Nanobody variants against a Bacillota UPF0033 domain-containing protein

Target, a UPF0033 domain-containing protein from Bacillota (possibly one domain of it): MENIKLDTKGMDCPLPLMELKKALGEAEYGQIIEVEFTCPDAVVNLPSYCEEHNHKVLEFDKQDNKAWKITVEK

Starting nanobody (VHH): QLQLVESGGGLVQAGGSMRLSCAASGFAYILRIGWHRQAPGKQRELVAKIVFSNISYDDSVKGRFTISRDNTKNTVYLQMNSLKVEDTAVYYCAALALYDSEVDWYWGQGTQVTVSS

Folding the sequences together gives this model.
């Protein structure tokens, strides 16, 4: 089962959350989704959504140029 | 302000146990928190971390060390059992946290753990 990779760098909030929601709806249970983003509100909104809906947050990393990456498991 | 203060280090015999504490103070949103260590002449290495509810360990400490968090005290613990001389290092608490619209690393000052044979 391949990881789903979402590149949402440059997208304004709430677009990264909308993309993650769509991917989570389509994913198999246990599938890994990686999201790259630059919208500051998503720093809180993405992990909060995952915790609220029982998706595991496996990693959160700060990247160069004010970009972030979150890795979640459905 | 996010501030990380380690305590609990010291001298212990090989095979012994020790518990480290990391008190986080100030209002912050913590994305990831854990323990790193640096032995003399070596690079700092990750020991254990908590990413929200997901816990992971370096292979060298699995089964011997346990990380836990008390959210009511904003404190993270590292229970170290079956200590070996090679566990001797300065142990640092580190957090990746949101502060003032920026995500950054915050580090404690470190606490020395010395395991004697």
């Amino acid at each position: 089962m391949e990881n789903i990779k979402l590149d949402t760098k440059g997208m304004d909030c709430p677009l990264p959350l909308m993309e993650l929601k769509k991917a989570l709806g389509e994913a198999e249970y246990g599938q890994i989704i990686e999201v790259e983003f630059t919208c500051p509100d998503a720093v809180v909104n993405l992990p909060s959504y995952c915790e609220e809906h029982n998706h595991k947050v496996l990693e959160f990393d700060k990247q160069d140029n004010k970009a972030w990456k979150i890795t979640v498991e459905k | 302000q996010l501030q990380l203060v380690e305590s609990g280090g010291g001298l212990v015999q090989a095979g012994g146990s020790m518990r480290l504490s990391c008190a986080a103070s100030g209002f912050a949103y913590i994305l990831r928190i854990g323990w790193h260590r640096q032995a003399p002449g070596k690079q700092r290495e990750l020991v254990a971390k908590i990413v929200f509810s997901n816990i992971s360990y370096d292979d060298s400490v699995k089964g011997r060390f346990t990380i836990s968090r008390d959210n009511t005290k904003n404190t993270v613990y590292l229970q170290m059992n079956s200590l070996k001389v090679e566990d001797t290092a300065v142990y640092y608490c580190a957090a990746l946290a949101l502060y003032d619209s920026e995500v950054d690393w915050y580090w404690g000052q470190g606490t020395q753990v010395t395991v004697s044979s």

The site combined a helical stretch of the target, carrying V43, V44, P47 and E51, with strand residues K56 to K62 and W68. It offered hydrophobic side chains alongside the acidic pair E59 and D61. Both chains are numbered sequentially, so nanobody positions follow no antibody scheme.

All structures and outcomes here were predicted by computation, and none was measured in an assay. Each mutant was made from, and compared with, the best design up to that point, called the reference.

The first mutation was R32→G in the binder's CDR1, where arginine formed salt bridges with target E59 and D61. Predicted binding dropped sharply with this change. The model could not place the mutant reliably, but the likely cost was the loss of a positive charge facing the acidic pair, perhaps compounded by a looser backbone.

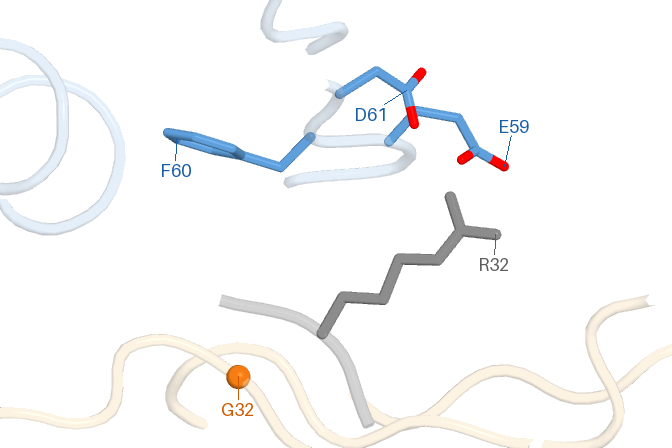
R32→G is shown with target E59, F60 and D61, with the old side chain in gray, the new residue in orange and target residues in blue. Throughout, dashed lines are the polar contacts of just the one model drawn; the discussion ignores those that don't recur across predictions.

In CDR3, L96→F replaced a leucine that lay against target F60 and D61. Introducing it greatly decreased the predicted affinity. No dependable bound structure emerged. Phenylalanine is also hydrophobic, so the trouble may have been fitting its larger, rigid ring against the strand.

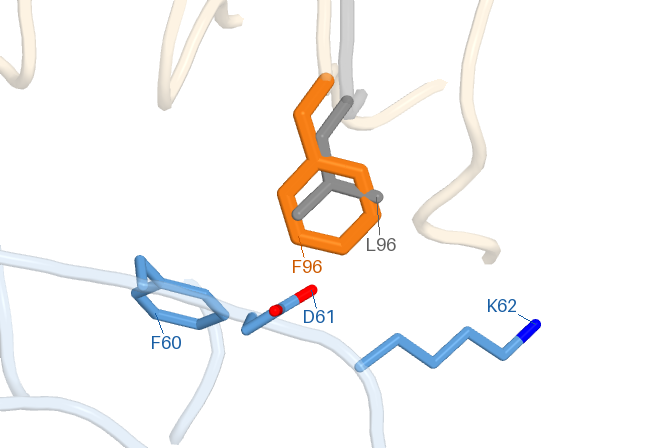
L96→F is shown with target F60, D61 and K62.

V103→W changed a CDR3 valine that touched target V43 and W68 and made a backbone hydrogen bond with K62. The binder bearing it was predicted to engage the target far less tightly than the reference did. Its position on the target was uncertain. Tryptophan probably needed more room than the space beside V43 and W68 allowed.

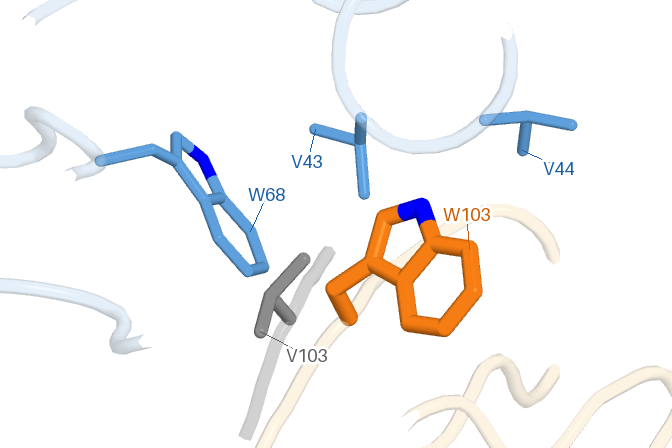
V103→W is shown with target V43, V44 and W68.

L98→P altered another CDR3 residue in contact with target V43. By the model's reckoning, this variant was a much weaker binder than the reference, and its contacts could not be assigned. Proline restricts the backbone and lacks leucine's reach, so it may have both bent the loop and left V43 less covered.

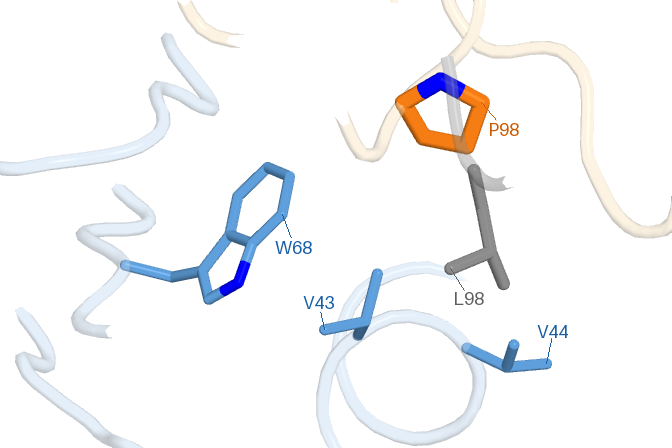
L98→P is shown with target V43, V44 and W68.

Back in CDR1, L31→F replaced a leucine that bridged V43 on the target's helix and F60 on its strand. Modelled binding fell with this mutation. The prediction did not settle on a trustworthy arrangement, though a plausible reading is that the ring fitted this junction less well than leucine.

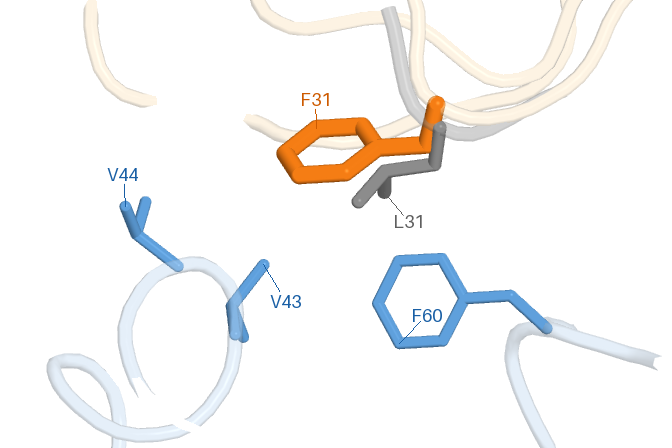
L31→F is shown with target V43, V44 and F60.

L31→Q put a polar side chain in the same spot between target V43 and F60. Introducing it left the predicted affinity about unchanged, and the reference kept its leucine. Glutamine still rested on F60 and formed a hydrogen bond to the backbone of V43, while binder V103 lost its backbone hydrogen bond with target K62. The gains and losses may have roughly cancelled.

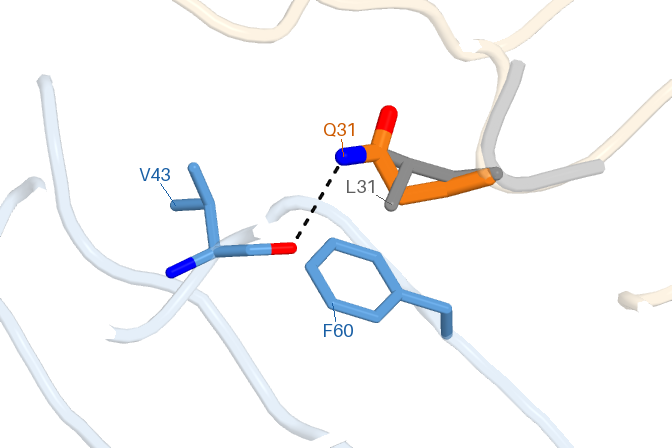
L31→Q is shown with target V43 and F60.

In CDR2, N54→S shortened a residue that leaned on target L58. The binder bearing it was predicted to engage the target more tightly than the reference did, and it became the new reference. Serine kept the L58 contact and added a hydrogen bond to the backbone of target V57. Its short side chain probably held the hydroxyl at a distance from the strand that suited this bond.

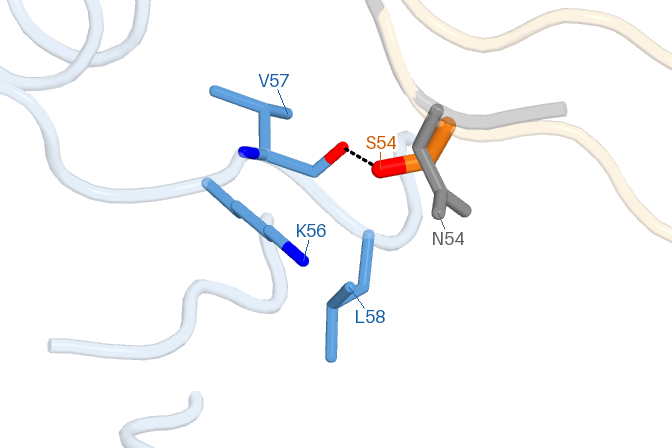
N54→S is shown with target K56, V57 and L58.

With S54 in place, V103→W was tried again, replacing the valine next to target V43, W68 and K62. By the model's reckoning, the variant was a far weaker binder than the reference. Once more there was no reliable complex to inspect. The change in CDR2 had apparently done nothing to make room for a large ring in CDR3.

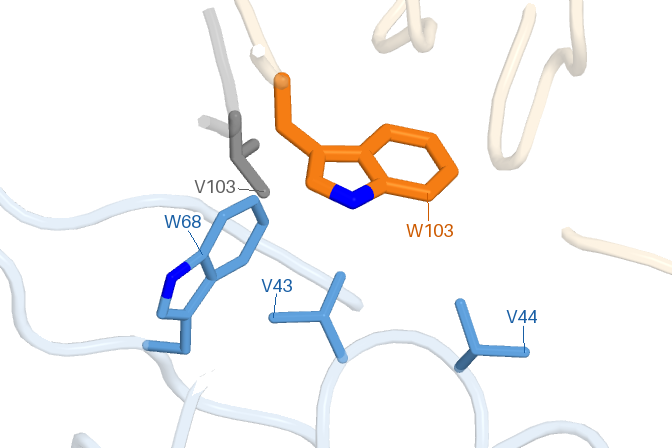
V103→W is shown with target V43, V44 and W68.

L31→F was also repeated on the S54 background, at the leucine touching target V43 and F60. Computed binding dropped steeply. The model could not say with confidence how this mutant sat, so crowding between helix and strand remained only a likely explanation.

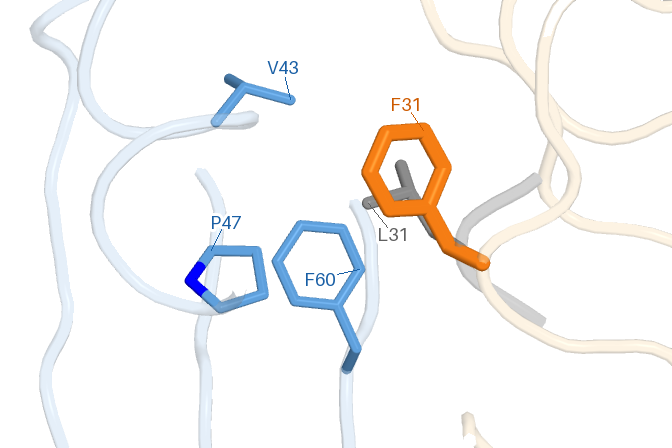
L31→F is shown with target V43, P47 and F60.

F52→K exchanged a CDR2 ring that covered target P47, E51 and V57 for a flexible, positively charged chain. Introducing it decreased the predicted affinity. Lysine touched the same residues but formed no salt bridge with E51, and binder L98 lost contact with target V43. A slender chain probably covered this largely nonpolar patch less well than a broad aromatic face.

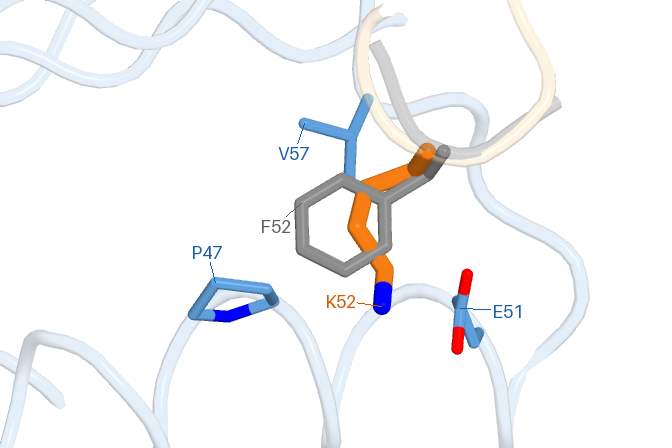
F52→K is shown with target P47, E51 and V57.

Next to it, V51→H changed a binder valine that sat along target V57, L58 and E59. The binder bearing histidine was predicted to engage the target much less tightly than the reference did. Its contacts could not be established. A larger, more polar ring may have kept CDR2 from lying close to the strand.

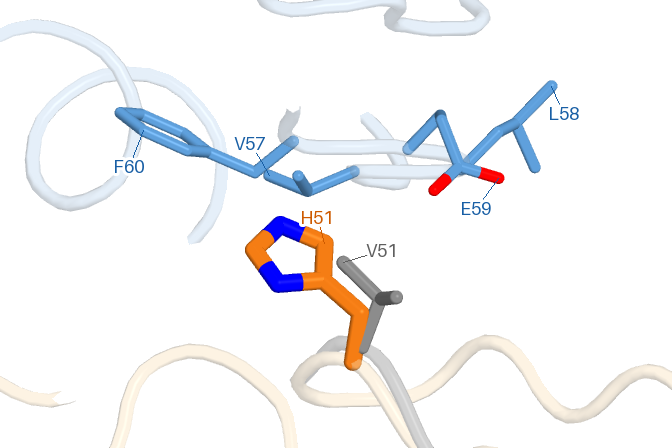
V51→H is shown laid onto the earlier design's pose, with target V57, L58, E59 and F60.

S101→G removed the side chain of a CDR3 serine that had no consistent contact with the target. By the model's reckoning, this variant was a much stronger binder, and it became the reference, carrying both S54 and G101. Glycine made no lasting contact either, so the contacts did not explain the gain. One possibility is that its backbone freedom let the loop turn more comfortably between binder L98 and V103.

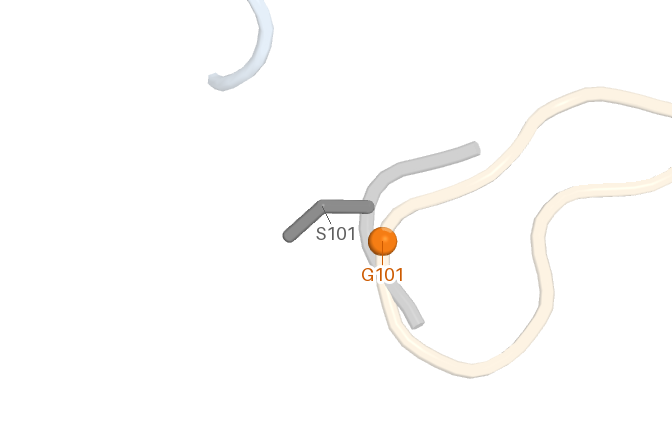
S101→G is shown, with no target residue near enough to be drawn.

On this background, L31→N placed a short amide where leucine met target V43 and F60. Predicted binding declined. Like glutamine, asparagine stayed against F60 and hydrogen-bonded to the V43 backbone. Elsewhere, binder Y29 gained a contact with target P47, and the backbone hydrogen bond of binder V103 moved from target K62 to W68. Binder R32 lost its salt bridge with target E59, and binder S54 came away from target L58. The shorter amide may have reached its partner only by shifting the binder at the expense of the strand contacts.

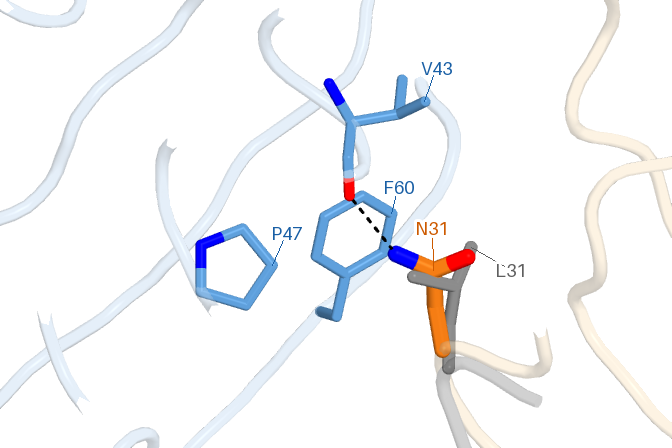
L31→N is shown with target V43, P47 and F60.

R32→K changed the CDR1 arginine, which in this reference paired with target E59 and D61 and also hydrogen-bonded to the backbone of F60. Introducing lysine greatly increased the predicted affinity, and K32 joined S54 and G101 in the reference. Lysine made the same salt bridges and the same hydrogen bond, so its partners alone did not account for the difference. Its compact charged tip may have fitted between the acidic side chains more easily than arginine's broad guanidinium group.

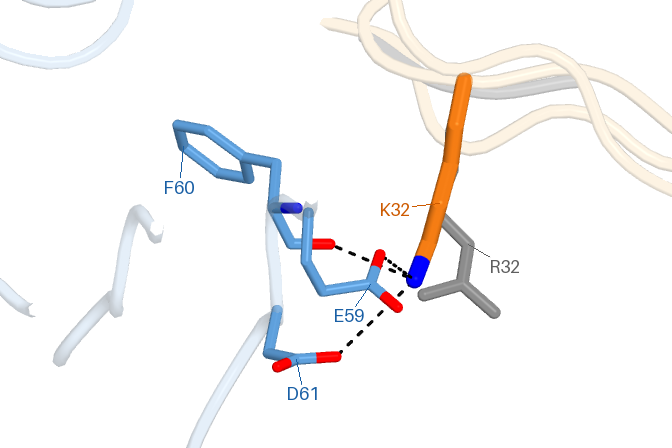
R32→K is shown with target E59, F60 and D61.

L31→F was then made beside the new lysine, again replacing the leucine against target V43 and F60. The binder bearing it was predicted to engage the target far less tightly than the reference did. This time the ring could be seen touching both residues, but binder L98 and V103 lost their hold on target V43, and binder D104 lost its salt bridge with target K62. This suggested that the extra bulk pushed CDR3 away from the site.

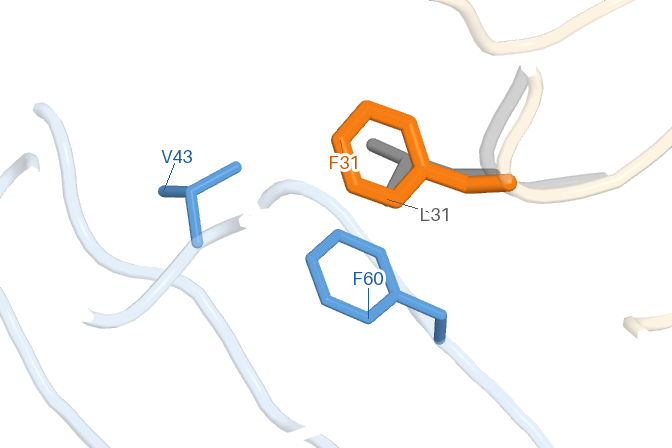
L31→F is shown with target V43 and F60.

K32→Y put a neutral aromatic residue in place of the binder lysine that held target E59, D61 and the F60 backbone. By the model's reckoning, the variant was a much weaker binder than the reference. Tyrosine found no stable partner on the target. Together with the glycine mutant, this pointed to a need for positive charge at position 32 that bulk and a hydroxyl could not meet.

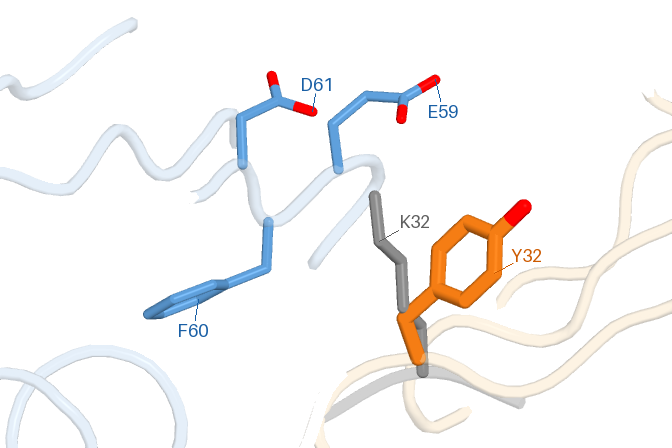
K32→Y is shown with target E59, F60 and D61.

The best design overall carried R32→K, N54→S and S101→G. It was predicted to bind far better than the starting nanobody, and its interface was modelled with confidence.

Final sequence: QLQLVESGGGLVQAGGSMRLSCAASGFAYILKIGWHRQAPGKQRELVAKIVFSSISYDDSVKGRFTISRDNTKNTVYLQMNSLKVEDTAVYYCAALALYDGEVDWYWGQGTQVTVSS

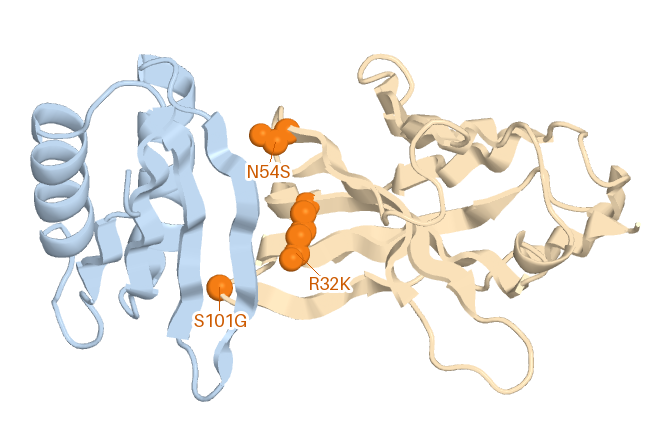
The final complex is shown with the target in pale blue, the binder in pale orange and the changes R32→K, N54→S and S101→G as orange spheres.

Along the target's strand, the predictions favored a positive charge at binder position 32 facing E59 and D61, with lysine ahead of arginine. Binder K49 and D104 added salt bridges to target E59 and K62, respectively, though neither was varied. In CDR2, the preferred residues were a compact valine at 51, an aromatic ring at 52 over target P47, E51 and V57, and a small serine at 54 able to hydrogen-bond to the target backbone.

Around target V43, F60 and W68, the predictions favored modest aliphatic side chains on the binder: leucine at 31, 96 and 98, and valine at 103. Glutamine was tolerated at 31, while the shorter asparagine was disfavored. Binder Y29 covered target V44 but went untested, and glycine was preferred to serine at 101 despite having no steady partner. The changes to avoid, as modelled, were bulky rings at 31, 51, 96 or 103, proline at 98, lysine at 52, and loss of the positive charge at 32.